Q: The target is a Cupin 2 conserved barrel domain-containing protein from Coleophoma.

Target sequence: MPTSLPQLNVHITTDSAGTSKFTSPAPVIPPSAPPNPVFQGSYVYCTPPPLSLKNDADLVYYHTAMSKAPLPSFPAAGGSVCTVLDFPPSPEGKGGMLHRTKTLDYIFILEGELELSLDSGEKRVCRKGDIVVQRSAMHAWRNVSATEGARMATVVLGAEEAVEGGVEVGK

Starting minibinder: MDLIEKIKKAESIDEAVQLVMKEVAEIHMDPEGPSLDPNDPPNKLFNRVLSLKSKYDDEGITDLEEFKEKLIELYEEFLEDLQ

Predicted complex (target, then binder):
Amino acid sequence: MPTSLPQLNVHITTDSAGTSKFTSPAPVIPPSAPPNPVFQGSYVYCTPPPLSLKNDADLVYYHTAMSKAPLPSFPAAGGSVCTVLDFPPSPEGKGGMLHRTKTLDYIFILEGELELSLDSGEKRVCRKGDIVVQRSAMHAWRNVSATEGARMATVVLGAEEAVEGGVEVGK
Amino acid sequence: MDLIEKIKKAESIDEAVQLVMKEVAEIHMDPEGPSLDPNDPPNKLFNRVLSLKSKYDDEGITDLEEFKEKLIELYEEFLEDLQ
């Protein structure tokens, strides 16, 4: 499912002989996972636990991770993944599954409108410019427009512990 | 090829997880919007798979064949829940 949203360009800095500069070639076109019925994800950056900028450790990690298939889904505790999610127009009201991850997510609505639903039954339509701090919520996202695409940027931080409840592991 | 056979052929934990997440999402989309019941079978499966992956990541466990066996068990329980 293609989207009509603008192409993403990523600008990454690096160091050369004590001087800050941009990586080359630039800008970087972030790799994308194959689309699923709900959204297409574009991968901006990722970091391992622990984060070290020394000797380009984070850049090496990022390049290695982006060269593999499939691209990483969510980070281990102490790591991070930054993605942009594009939700195509949804004439049938399709949405993702209700789920929880062991993560703290900073989410920025960049285009269109996206509905956040929680297992309490509460729903919020989040609009361009809105910010969500998602604290391991049992949640689902969907595009509420039959005609317009929507886009969010996410910075997902792996947590040591999740919020309790709603999930049984292992049985 | 059914999902269990695809899982058995997966060459990494990430691939195996992706197979389950994608297939369940593709089959069990609700045109009225997502179910808000965490115990609804697709939601329950998604969460259990994510928890299993998180456990392996956090503990540094890399045994692919063991992961596949546990993942298949979760999927089989999901199929029973659909009854």

A: All structures and binding effects here are computed predictions, not measurements.

Q: What happens with S35E and D37P in the binder's loop, plus K53W in helix 3?

A: Predicted binding is far weaker, so the start remains the working design. Originally, S35 and D37 graze target L98, while K53 has no steady partner. The candidate cannot be placed reliably on the target, and none of its changes can be blamed individually.

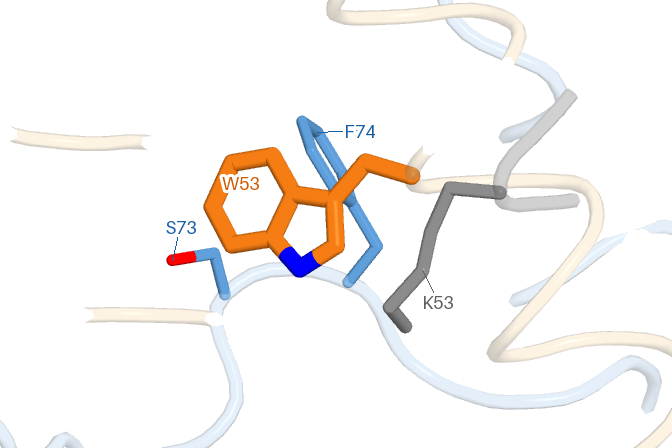
K53W near target S73 and F74, with the old side chain gray, the new one orange and target residues blue. Each close-up shows one of several predicted models, with close polar atoms joined by dashes; the text goes by what most predictions agree on, which may be fewer bonds.

Q: What about N47R, in helix 3?

A: It ranks far lower and is dropped. N47 hydrogen-bonds to the backbone of target L98 and R100 and rests against H99 and M138. With arginine, no dependable binding arrangement emerges. A short amide probably fits this stretch of backbone in a way that a long, charged side chain cannot.

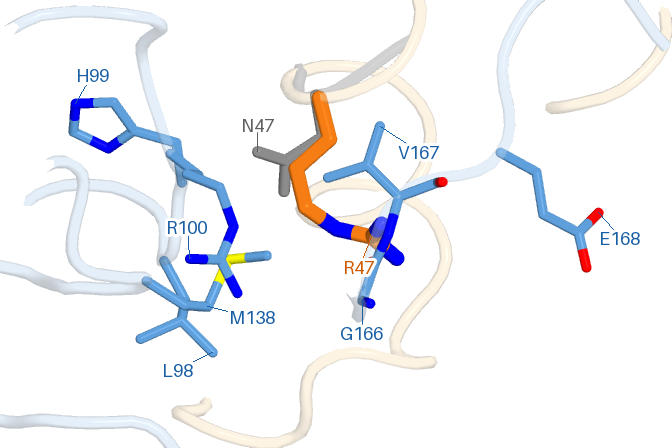
N47R laid onto the earlier design's pose, near target L98, H99, R100 and M138.

Q: And D14Q in helix 2 with R48K in helix 3?

A: The pair is predicted to be harmful, and neither change is kept. D14 lies against target P70, while R48 brushes target E168, G170 and K171. The candidate's placement is uncertain, leaving the cause unclear.

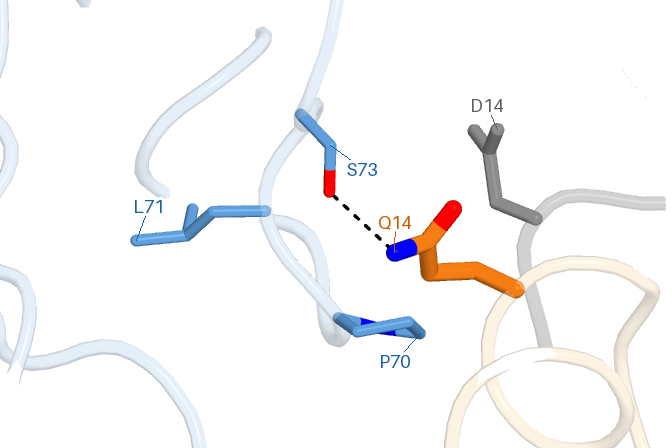
D14Q beside target P70, L71 and S73.

Q: How do M21E and K22Y in helix 2 fare alongside D81E in helix 4?

A: Predicted binding is stronger, and this becomes the working design. None of the old residues has a steady target contact. Now Y22 hydrogen-bonds to the backbone of target P34 and lies along P34, P35 and N36, plausibly because aromatic rings pack well against prolines. E21 lightly touches target N36, F39 and M97, while E81 stays unengaged.

Elsewhere, binder K53 gains a hydrogen bond to the target's F74 backbone and binder D57 meets target A76, while binder D14 and S54 lose target P70 and K102, respectively. This comparison cannot divide the credit.

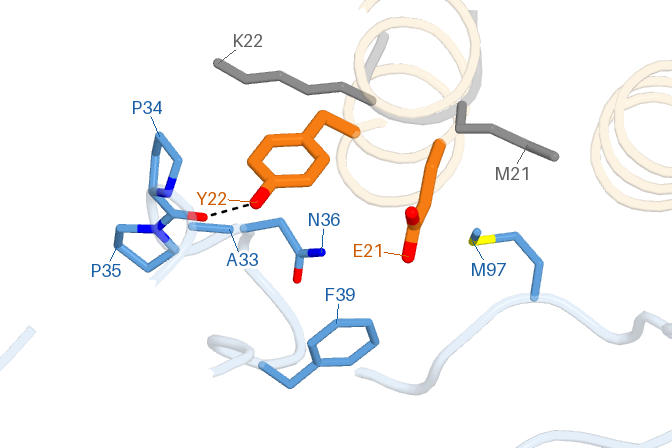
K22Y and M21E with target P34, P35, N36, F39 and M97.

Q: What does E15D do in helix 2?

A: It is expected to reduce affinity, so E15 stays. Both acidic side chains sit against target P70. Aspartate's shorter reach may matter, but the contacts do not explain the difference.

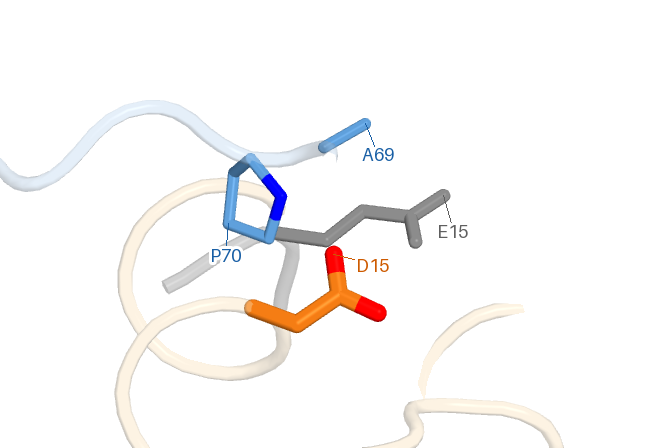
E15D beside target A69 and P70.

Q: And the same substitution in the loop, E32D?

A: This candidate ranks higher and becomes the working design. Neither residue steadily contacts the target at this stage, and binder S51 loses its contact with target V169, so the gain has no evident explanation at the interface.

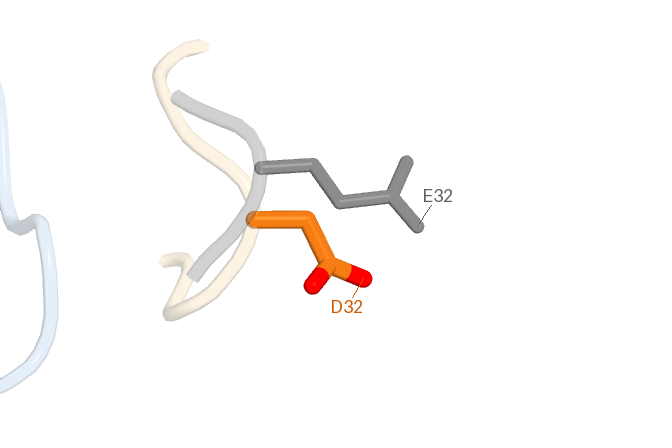
E32D, with no target residue close enough to draw.

Q: What comes of M29A in helix 2 with P31E in the loop?

A: Together they are predicted to be helpful, and both carry forward. M29 touches target P37 and K94, whereas the smaller alanine keeps only P37. Position 31 trades glancing contacts with target E92 and G93 for similar ones with K94 and G95.

Nearby, binder G33 gains a backbone-to-backbone hydrogen bond with target G93, and binder P34 and L36 settle against target G96 and S117, respectively. Binder N43 loses its hydrogen bond to target L98. Removing a bulky side chain and a rigid proline may let the loop fit more closely, though either change could be responsible.

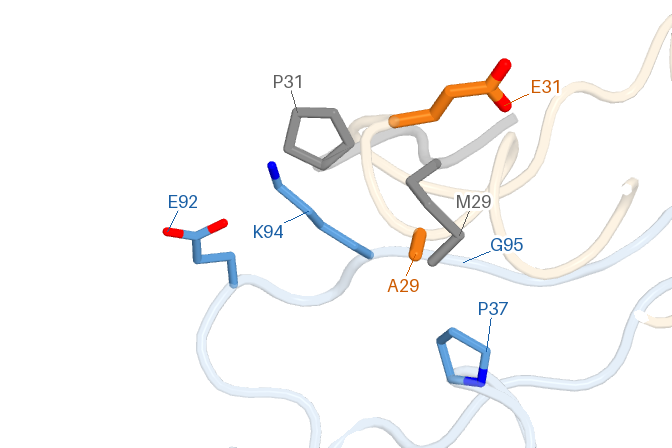
M29A and P31E with target P37, E92, K94 and G95.

Q: How does N43V, in helix 3, compare?

A: Predicted binding is weaker, so N43 remains. Asparagine touches target L98, and valine adds M97. Binder E31 and L36 also gain contacts, but binder Y22 loses target P35, and binder A25 loses target N36 and M97. The branched side chain may improve local packing at the expense of helix 2.

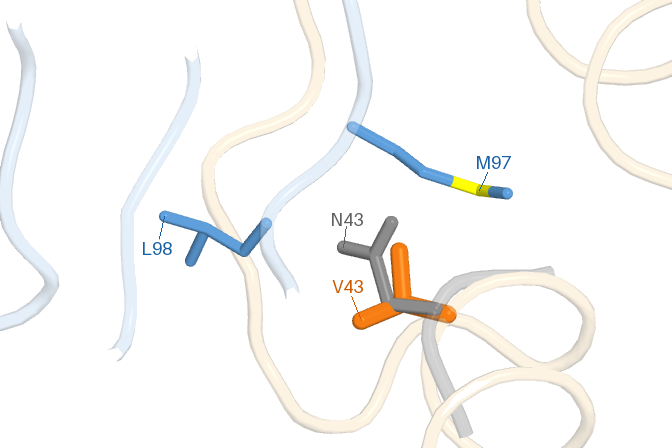
N43V beside target M97 and L98.

Q: What about L50R, further along that helix?

A: It is expected to reduce affinity sharply and is rejected. L50 nestles against the rings of target F74 and H99, and the arginine candidate has no reliable placement. This patch probably suits a nonpolar side chain and makes burying a charge costly.

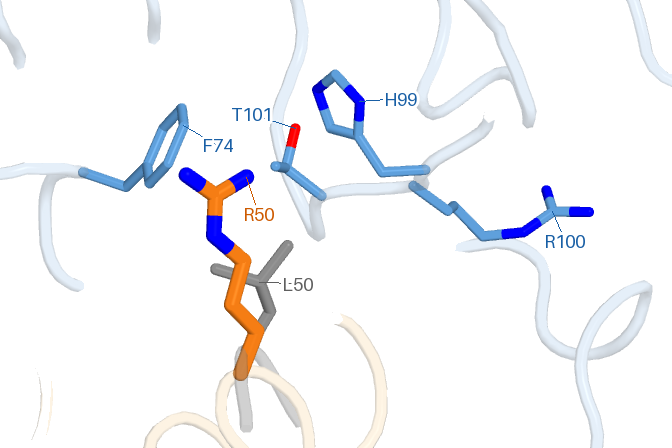
L50R near target F74, H99, R100 and T101.

Q: What does R48K do on its own?

A: It ranks lower, so R48 stays. Arginine skims target V169 and G170, while lysine holds no steady contact despite having the same charge. Arginine's longer reach or broader tip may be useful. This change could also have contributed to the earlier result with D14Q.

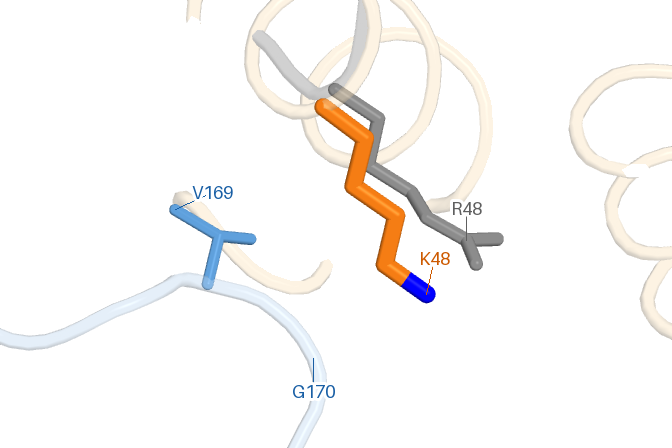
R48K near target V169 and G170.

Q: And F46Y, also in helix 3?

A: The change is expected to enhance affinity and joins the working design. Just before it, F46 rests on target H99; tyrosine reaches both H99 and M97. The added hydroxyl makes no predicted hydrogen bond to the target, so broader packing is a plausible explanation.

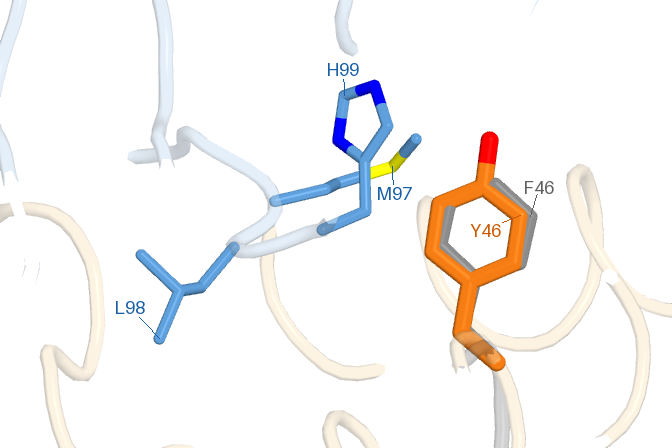
F46Y with target M97, L98 and H99.

Q: What happens with A29Y in helix 2 and N47Y in helix 3?

A: Predicted binding is much weaker, and both are discarded. A29 contacts target P37, and N47 still bonds to the target backbone at L98 and R100. With two large rings in their place, the binding arrangement becomes uncertain. The N47R result makes losing asparagine a likely contributor, but A29Y is not tested separately.

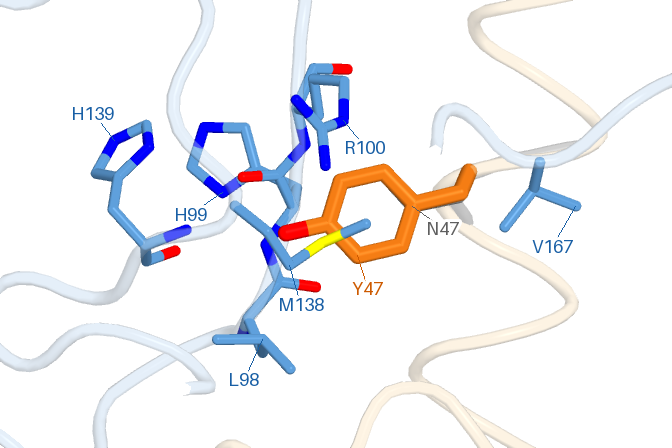
N47Y laid onto the earlier design's pose, near target L98, H99, R100 and M138.

Q: How does L52V fare in helix 3?

A: It is predicted to be harmless, ranking about the same, and the working design keeps L52. Leucine has no steady partner, while valine just reaches target V169. Binder D30, E31 and D32 lose polar contacts with target K94 and G95, which suggests those bonds are not decisive.

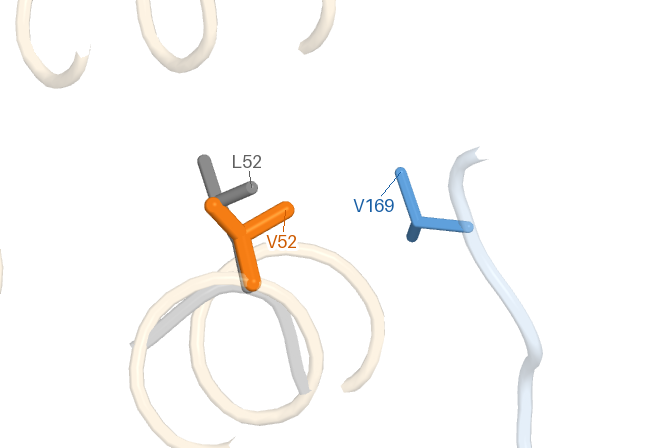
L52V near target V169.

Q: What about E21M, restoring the starting residue in helix 2?

A: That ranks far lower, so E21 stays. Glutamate now lies against target F39, and with methionine the binder cannot be placed with confidence. This isolates E21 as important in the working design, although the F39 contact alone does not explain a preference for an acidic side chain.

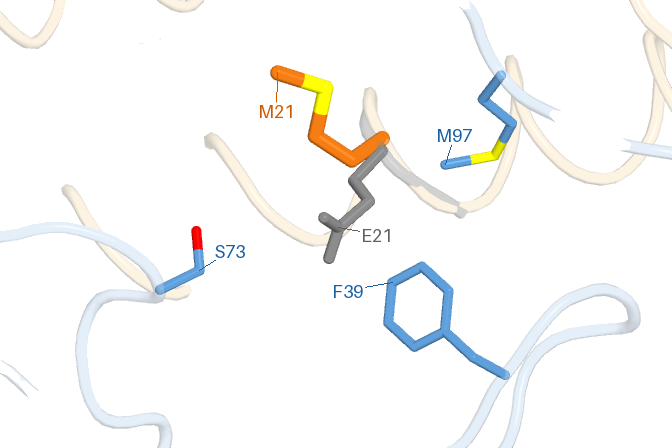
E21M laid onto the earlier design's pose, near target F39, S73 and M97.

Q: And Y22M in helix 2, with K44D and D57N in helix 3?

A: The combination is predicted to be very harmful and is not adopted. M22 touches target P37, giving up tyrosine's hydrogen bond and its packing along target P34 to N36. The binder shifts, and its A25, E26 and A29 lose their contacts with target N36 or P37. Position 44 remains unengaged, and position 57 still touches target A76. Losing tyrosine is therefore the likeliest cause, but the two charge changes could contribute.

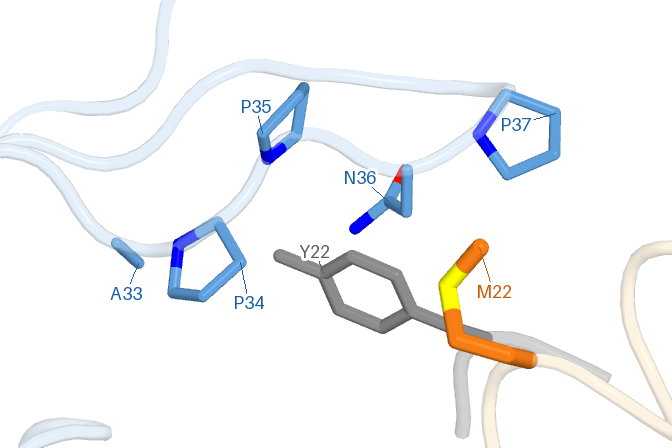
Y22M beside target A33, P34, P35, N36 and P37.

Q: What does L36W do in the loop?

A: Predicted binding is far weaker, so L36 is retained. Leucine contacts target S117, and tryptophan adds A140. However, binder P34 loses that same A140, and binder D30 and E31 lose hydrogen bonds to target K94 and G95. Those bonds also disappear harmlessly with L52V, so crowding of binder P34 by the large ring seems a better explanation.

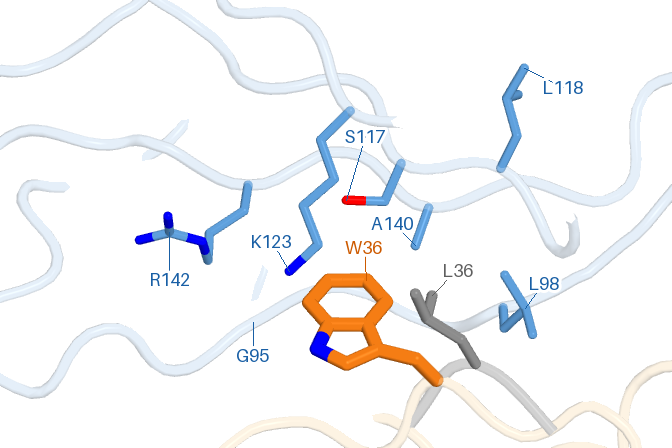
L36W near target G95, L98, S117 and A140.

Q: Which design comes out best overall?

A: The one carrying M21E, K22Y, M29A, P31E, E32D, F46Y and D81E. It ranks far higher than the start, and its interface is confidently predicted.

Final sequence: MDLIEKIKKAESIDEAVQLVEYEVAEIHADEDGPSLDPNDPPNKLYNRVLSLKSKYDDEGITDLEEFKEKLIELYEEFLEELQ

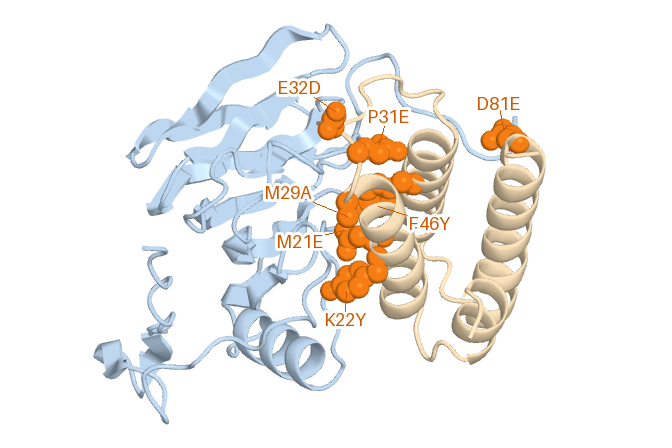
The final complex, with the target pale blue, the binder pale orange and side chains that differ from the start as orange spheres.

Q: What does this target want from a binder?

A: On helix 3, the predictions favor a small amide at N47 for the target's L98 and R100 backbone, nonpolar L50 against target F74 and H99, and tyrosine at 46 across target M97 and H99. They also prefer N43 to valine and R48 to lysine. Binder D58 forms a salt bridge with target K102, though it is never varied.

On helix 2, they favor glutamate at 15 and 21, beside target P70 and F39, and probably tyrosine at 22 along the target's proline-rich loop. A29 and E31 are supported only as a pair. In the binder's loop, they prefer D32, which ends up in a salt bridge with target K94, and leucine at 36.

They argue against large side chains at 47, arginine at 50, methionine at 21 and tryptophan at 36. An extra contact can come with weaker predicted binding when other residues lose theirs.